The target is a transcriptional regulator from Verrucomicrobiae, possibly a single domain of it.

Target sequence (its residues carry no prefix): MNLEELGQALRHRRKVAKITQADLADLSGLSVHTLSDLESGKGNPTFEVLAKLCASMGLDIQLVPRAPGAELNE

Starting antibody Fv (H: marks heavy chain, L: light, each numbered sequentially): VH: EVQLVESGGGLVQPGGSLRLSCAASGFTISDYQIHWVRQAPGKGLEWVASILTLLGYTYYADSVKGRFTISADTSKNTAYLQMNSLRAEDTAVYYCARVELDEEDDNVGFYAYWGQGTLVTVSS VL: DIQMTQSPSSLSASVGDRVTITCRASQSIGNRLAWYQQKPGKAPKLLIYSASSLQSGVPSRFSGSRSGTDFTLTISSLQPEDFATYYCQQSLGSPRGITFGQGTKVEIK

Here is the predicted structure of the unmutated complex.
């Protein structure tokens, strides 16, 4: 996952939850500018910022292992 | 068909309590914000409370904060307005409405779907 | 709070007249304004959203426009079913802090 894909996923979650960037800024303690940059893939947040943002939208952050040699399955 | 149906209004004495219900059909309530808007007899419209139903965040007008509680039960597809410590100035028709957001401007909320309203009368 | 100053408070008009109702916001709200029609004993009905977008099923004689913080609802040729009270609504910072104009009653002359 890159920053552009992360930003799109965050925007998607916010839109599903039917809240505005301004409301999410208030809930997360971030600026609207920071949220706009993040959602567009232009921001590089600290883990602390990302964790707070995800918590505000009811998301957990998980590390998912890649399948070793994915071509070995099937 | 999208429908909202309010119920639970009635006559109550000052200091009393009522719970209003907003039963939704034709859509899943967790996909939308639900607002309560009231109208005192012969008066204009006043926003009262909001719930962001998926995440459970709630917001209140200053005139009702601390006295009213908005909630939702997704298993019943219904929103509620618990009204405590009622006052004469709370007398109004109470509407529930589904909020639409403009796809291109996330900050534009408008009410395309309203219930029929339920009358709350606070009188000694 | 953002005040919405709606004018006039009432007007009398004849069928076929062009009717103009205005709302002024106390601060910049962009296009975050909607117009509603309400008839006695009924819930409000959305006419215009995002300042100028016509809601589905609303006749094209209704239109909305914006100039800065001034918003206008126009009915190009008033029909008998258009006698009602009209409200503007701002939604800057929705889901909270929503305010309505005081209303404009359109009566038959």
């Amino acid at each position: 996952m890159n920053l552009e894909e992360l930003g799109q996923a965050l925007r998607h979650r916010r839109k599903v939850a039917k809240i505005t960037q301004a409301d999410l800024a208030d809930l997360s303690g971030l600026s609207v500018h920071t949220l706009s940059d993040l959602e567009s893939g232009k921001g590089n947040p600290t883990f602390e910022v990302l964790a707070k943002l995800c918590a505000s939208m009811g998301l957990d952050i998980q590390l998912v292992p890649r399948a070793p040699g994915a071509e070995l399955n099937e | 068909e999208v429908q909202l149906v309010e119920s639970g209004g009635g006559l109550v004495q000052p200091g009393g309590s009522l719970r209003l219900s907003c039963a939704a059909s034709g859509f899943t309530i967790s996909d939308y914000q639900i607002h309560w808007v009231r109208q005192a007899p012969g008066k204009g419209l006043e926003w009262v409370a909001s719930i962001l139903t998926l995440l459970g965040y709630t917001y209140y007008a200053d005139s009702v904060k601390g006295r009213f509680t908005i909630s939702a039960d997704t298993s019943k597809n219904t929103a509620y307005l618990q009204m405590n410590s009622l006052r004469a100035e709370d007398t109004a028709v109470y509407y529930c409405a589904r909020v639409e957001l403009d796809e291109e401007d996330d900050n534009v909320g408008f009410y395309a779907y309203w219930g029929q309203g339920t009358l709350v009368t606070v009188s000694s | 709070d953002i005040q919405m100053t709606q004018s006039p408070s009432s007007l009398s008009a004849s069928v076929g007249d062009r009717v103009t109702i205005t709302c002024r916001a106390s601060q910049s709200i962009g296009n975050r304004l909607a117009w509603y029609q309400q008839k006695p004993g009924k819930a409000p009905k959305l006419l215009i959203y995002s300042a100028s977008s016509l809601q589905s099923g609303v006749p094209s004689r209704f239109s909305g426009s914006r100039s800065g913080t001034d918003f206008t609802l126009t009915i190009s040729s008033l029909q008998p079913e258009d006698f009602a009270t009209y409200y503007c609504q701002q939604s800057l910072g929705s889901p909270r802090g929503i305010t309505f104009g005081q209303g404009t009653k359109v009566e038959i002359k």

All structures and effects here come from a prediction model, not from measurement, and real binding may differ.

Problem: Categorise H:leucine 54 to arginine with L:serine 94 to asparagine: predicted to enhance affinity, reduce it or leave it unchanged?

Solution: Predicted to reduce it. Neither the start nor this candidate docks convincingly, so contacts cannot explain the drop. The start remains the working design.

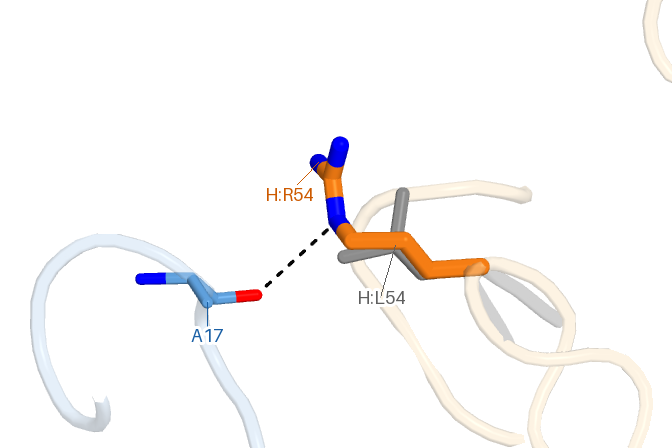
H:leucine 54 to arginine near Ala17, with the old binder laid onto the new pose; close-ups show old side chains gray, new ones orange and target residues blue. Only one of the repeated predictions is pictured each time, with dashes for its possible hydrogen bonds; some don't hold up in repeat predictions, and the text doesn't count them.

Problem: If we swap H:valine 99 to leucine and H:glycine 109 to glutamine, do we lose predicted affinity?

Solution: No, we gain a great deal, and this becomes the working design. A defined pose emerges, with H:Gln109 in CDR-H3 resting against Thr20 and hydrogen-bonding to Asp23, which glycine has no side chain to do. H:Leu99 makes no lasting contact but may help shape the loop.

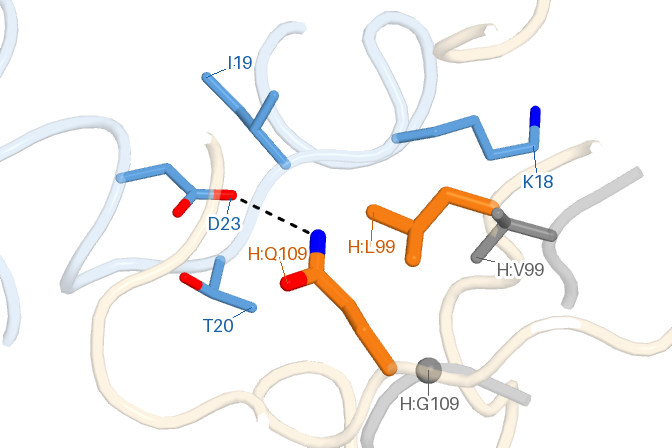
H:glycine 109 to glutamine and H:valine 99 to leucine, with Lys18, Ile19, Thr20 and Asp23.

Problem: Is H:leucine 55 to arginine with L:arginine 96 to asparagine harmful or helpful to the modelled complex?

Solution: Very harmful, and both swaps are dropped. H:Leu55 in CDR-H2 lay against Met57, and L:Arg96 in CDR-L3 formed a salt bridge with Asp26; now the pose is uncertain. A charge probably suits the greasy methionine poorly, though either swap could be responsible.

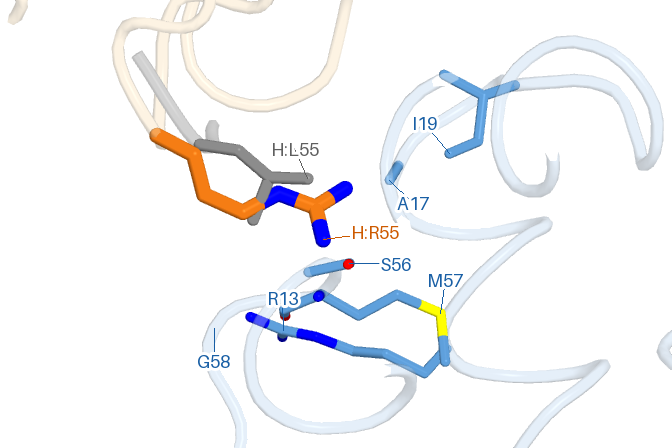
H:leucine 55 to arginine, laid onto the earlier pose near Arg13, Ala17 and Met57.

Problem: Categorise the predicted effect on affinity of H:aspartate 106 to asparagine, L:serine 94 to glutamine and L:arginine 96 to lysine.

Solution: Strongly affinity-reducing, so we discard the candidate. No reliable pose remains. H:Asp106 paired with Arg11 and Arg14, and neutral asparagine cannot form those salt bridges, making it a plausible culprit. However, the swaps also alter L:Arg96, the partner of Asp26, and L:Ser94, which grazed Thr20 and Asp23.

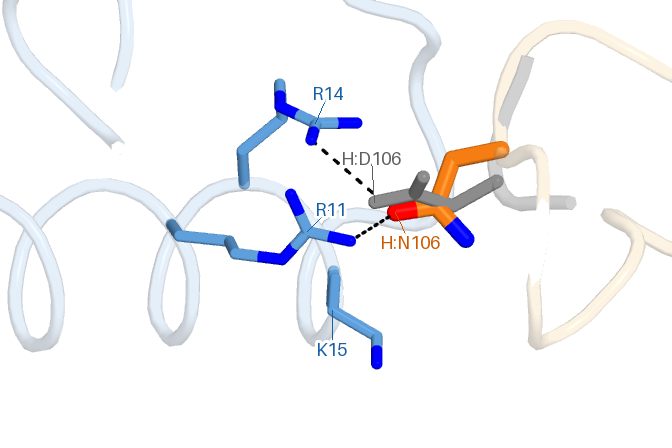
H:aspartate 106 to asparagine, with Arg11, Arg14 and Lys15.

Problem: If we swap H:tyrosine 32 to phenylalanine and H:leucine 55 to threonine, does predicted affinity suffer?

Solution: Yes, it falls, and the working design stands. H:Tyr32 in CDR-H1 leaned on Lys18 and H:Leu55 on Met57, whereas the candidate's placement is unclear. Phenylalanine keeps the ring, while threonine is shorter and more polar than leucine, so the second swap may matter more.

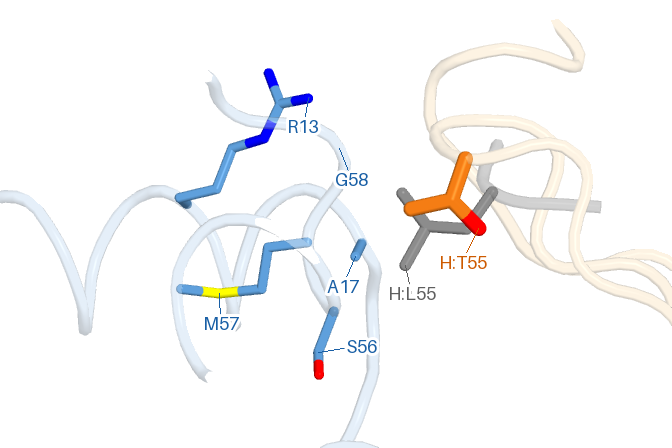
H:leucine 55 to threonine, with Ala17, Ser56 and Met57.

Problem: Does H:asparagine 107 to leucine with H:glutamine 109 to histidine help or harm the predicted complex?

Solution: It harms it greatly, and neither is kept. H:Asn107 hydrogen-bonded to the Gln21 backbone, which a leucine side chain cannot do, and H:Gln109 engaged Thr20 and Asp23. With both replaced, the model finds no dependable pose.

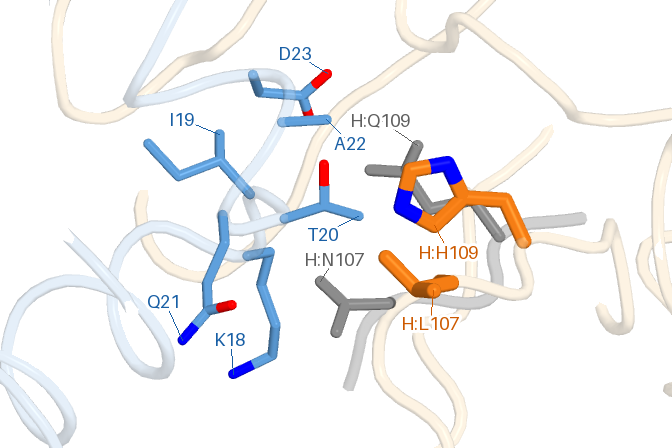
H:glutamine 109 to histidine and H:asparagine 107 to leucine, with Thr20, Gln21 and Asp23.

Problem: Categorise H:aspartate 31 to glutamate with H:leucine 52 to isoleucine by its expected effect on affinity.

Solution: Expected to enhance it, so both enter the working design. H:Asp31 only brushed Val16 and Lys18, whereas H:Glu31 makes a backbone hydrogen bond with Lys18. H:Ile52 keeps leucine's hydrophobic contact with Ile19, and H:Asn107 now also nestles against Gln21. A subtly closer fit may explain the gain.

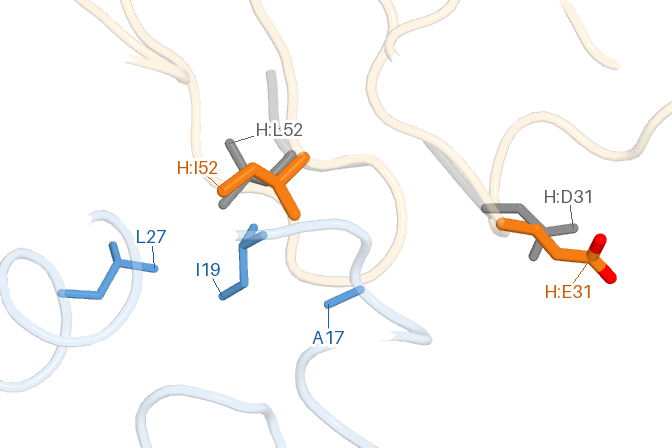
H:leucine 52 to isoleucine and H:aspartate 31 to glutamate, with Ala17, Ile19 and Leu27.

Problem: If we swap H:isoleucine 29 to phenylalanine and H:glutamine 109 to arginine, do we lose predicted affinity?

Solution: No, it holds about level, and the working design stays. H:Gln109 was bonding to the Lys18 backbone and touching Thr20; arginine instead hydrogen-bonds to Thr20 and forms a salt bridge with Asp23. Losses elsewhere may offset this: H:Leu101 leaves Lys15, and H:Asp106 gives up its Arg11 salt bridge and its backbone bond with Arg14. Neither residue at H:29 steadily touches the target.

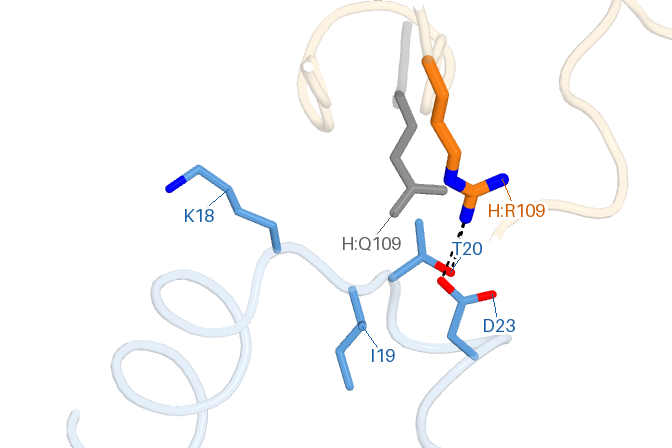
H:glutamine 109 to arginine, with Lys18, Thr20 and Asp23.

Problem: Is H:leucine 55 to phenylalanine with H:glutamine 109 to leucine helpful or harmful in the model?

Solution: Harmful, so we set it aside. H:Phe55 covers Ala17 and Met57 as leucine did. H:Leu109 still meets Thr20 but cannot hydrogen-bond to the Lys18 backbone, and H:Asn107 loses hold of Gln21. The missing polar contacts seem the likelier cause.

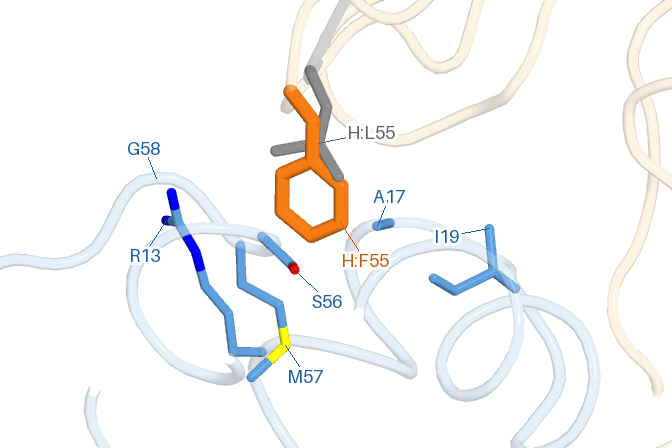
H:leucine 55 to phenylalanine, with Ala17, Ile19 and Met57.

Problem: Categorise the computed affinity change from H:glutamine 109 to histidine, L:leucine 92 to tyrosine and L:glycine 97 to serine.

Solution: Roughly neutral, and not carried forward. H:His109 preserves glutamine's contacts with the Lys18 backbone and Thr20. L:Tyr92 loses only a glancing touch on Ala22, and L:97 has no steady contact either way. Histidine's acceptance here casts suspicion on H:Leu107 in the earlier pairing, although the background differs.

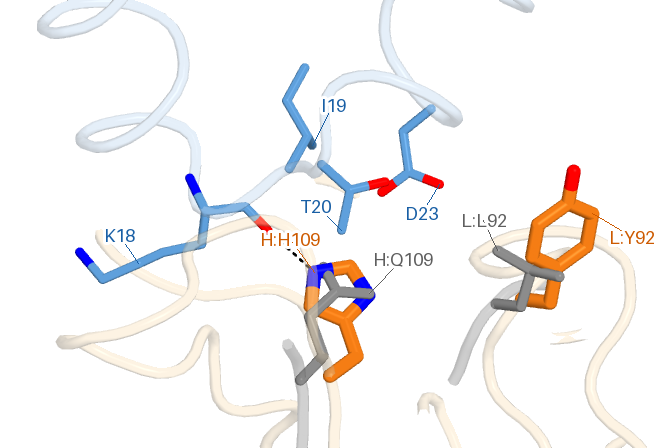
H:glutamine 109 to histidine and L:leucine 92 to tyrosine, with Lys18, Thr20 and Asp23.

Problem: If we swap H:tyrosine 57 to aspartate and H:leucine 101 to phenylalanine, is predicted affinity lost?

Solution: Yes, it falls sharply, and we keep neither. H:Asp57 still touches Leu27 but lacks tyrosine's ring and its hydrogen bond to the Ser56 backbone. H:Phe101 retains Lys18 but trades Lys15 for Ile19 and Thr20, while H:Asp106 loses its backbone bond with Arg14. The bulkier ring may displace CDR-H3.

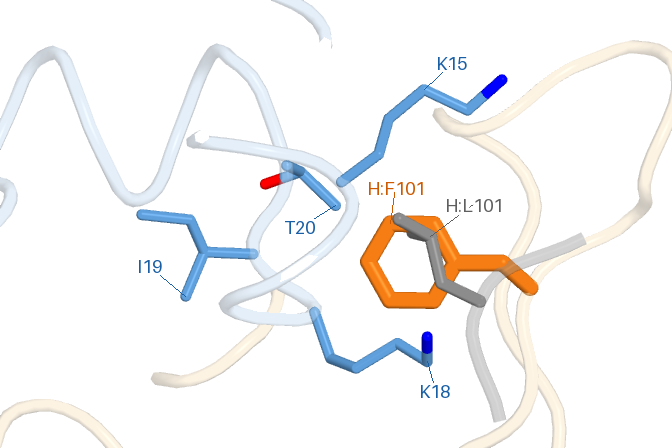
H:leucine 101 to phenylalanine, with Lys15, Lys18, Ile19 and Thr20.

Problem: Are H:alanine 112 to glycine, L:arginine 96 to proline and L:glycine 97 to threonine together harmful or helpful to the modelled complex?

Solution: Helpful, and all join the working design. L:Pro96 gives up the Asp26 salt bridge and takes over from L:Pro95 against Asp23. H:112 and L:97 make no persistent contact before or after. The contacts do not explain the gain, though proline may stiffen CDR-L3; the salt bridge appears dispensable.

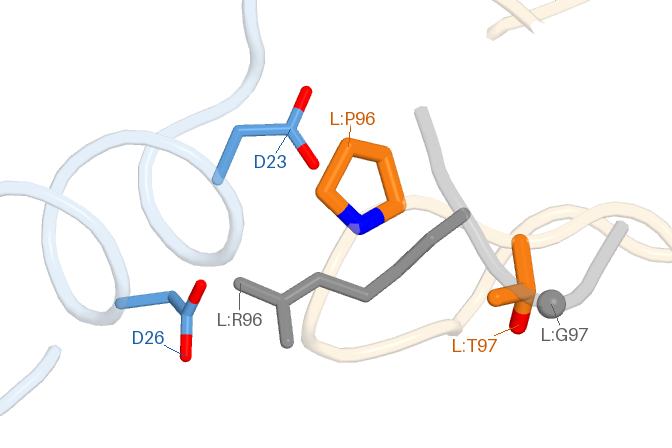
L:arginine 96 to proline and L:glycine 97 to threonine, with Asp23 and Asp26.

Problem: Categorise H:valine 108 to isoleucine with L:serine 53 to threonine by predicted affinity.

Solution: About neutral, leaving the working design as it is. H:Val108 merely skimmed Thr20, and neither H:Ile108 nor either residue at L:53 in CDR-L2 engages the target steadily. Conservative swaps at the margins probably have little to change.

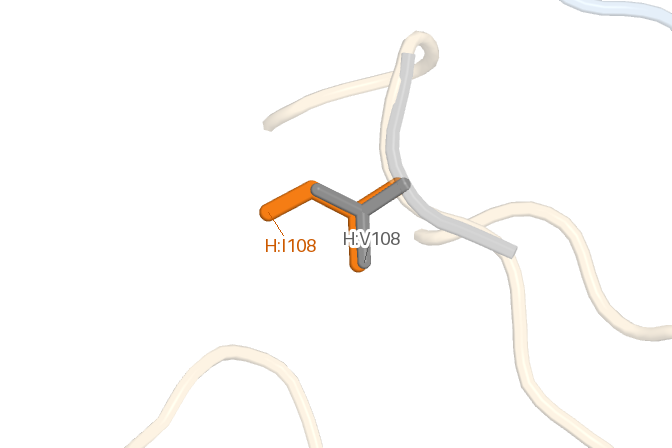
H:valine 108 to isoleucine, with no target residue near enough to draw.

Problem: If we swap H:leucine 54 to isoleucine and H:leucine 101 to valine, do we lose expected affinity?

Solution: Yes, a lot, so both leucines stay. H:Ile54 keeps Ala17 but loses Val16. H:Leu101 spanned Lys15, Lys18 and Ile19, whereas valine reaches only Lys18, and H:Asp106 again loses its backbone bond with Arg14. Shape seems to matter here as well as hydrophobicity.

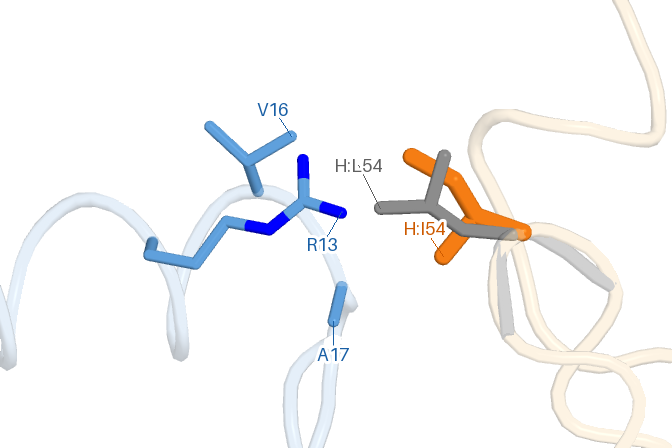
H:leucine 54 to isoleucine, with Arg13, Val16 and Ala17.

Problem: Do H:leucine 55 to serine, H:glutamate 103 to tyrosine and L:glycine 93 to serine help or harm the predicted complex?

Solution: They harm it badly and are dropped. H:Ser55 leaves Ala17 and Met57 for Leu27, H:Leu54 loses Val16 and Ala17, and H:Glu31 loses its Lys18 bond. H:Tyr103 holds Lys15 more closely than glutamate did, and L:93 remains marginal. New contacts with Asp23 and Asp26 suggest the binder has slid, perhaps for want of a hydrophobic anchor at H:55.

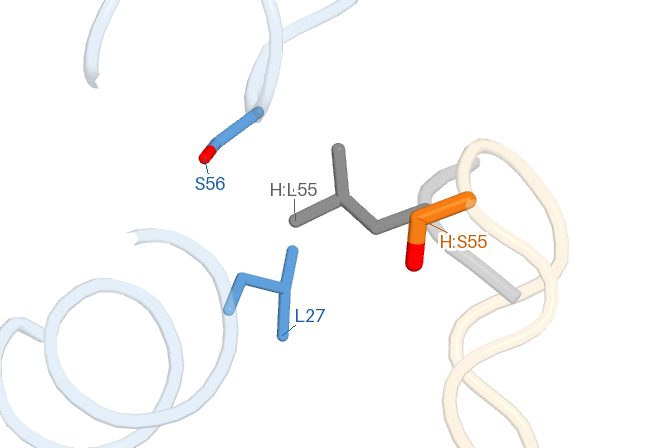
H:leucine 55 to serine near Leu27 and Ser56, with the old binder laid onto the new pose.

The best design, predicted to bind far better than the start, carries H:Glu31, H:Ile52, H:Leu99, H:Gln109, H:Gly112, L:Pro96 and L:Thr97: VH: EVQLVESGGGLVQPGGSLRLSCAASGFTISEYQIHWVRQAPGKGLEWVASIITLLGYTYYADSVKGRFTISADTSKNTAYLQMNSLRAEDTAVYYCARLELDEEDDNVQFYGYWGQGTLVTVSS VL: DIQMTQSPSSLSASVGDRVTITCRASQSIGNRLAWYQQKPGKAPKLLIYSASSLQSGVPSRFSGSRSGTDFTLTISSLQPEDFATYYCQQSLGSPPTITFGQGTKVEIK

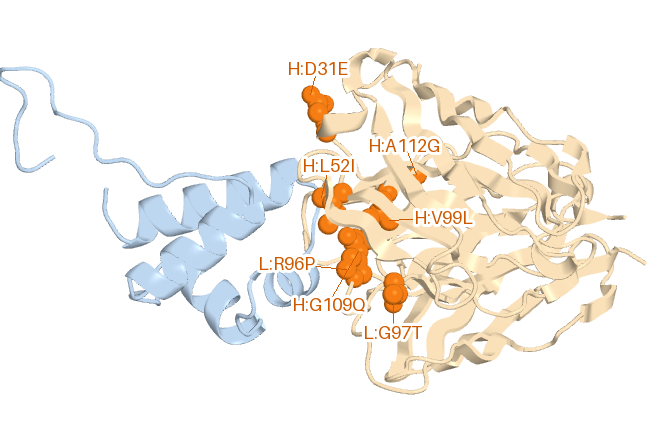
The final complex, target pale blue and binder pale orange, with side chains that differ from the start as orange spheres.

The predictions favor an interface carried mainly by the heavy chain. CDR-H2 needs hydrophobic side chains: H:Ile52 on Ile19, H:Leu54 on Val16 and Ala17, H:Leu55 on Ala17 and Met57, and H:Tyr57 on Leu27, its hydroxyl able to reach the Ser56 backbone. H:Glu31, H:Tyr32 and H:Gln33 gather around Lys18. In CDR-H3, the model prefers leucine at H:101, an acid at H:106 facing Arg11 and Arg14, an amide at H:107 for Gln21, and a hydrogen-bonding side chain at H:109 (glutamine, histidine or arginine) by Thr20 and Asp23. L:Pro96 adds packing against Asp23.

Because swaps came in groups, individual preferences are inferences. They argue against polar or charged residues at H:55, resizing H:101, neutralising H:106, and leucine at H:107 or H:109.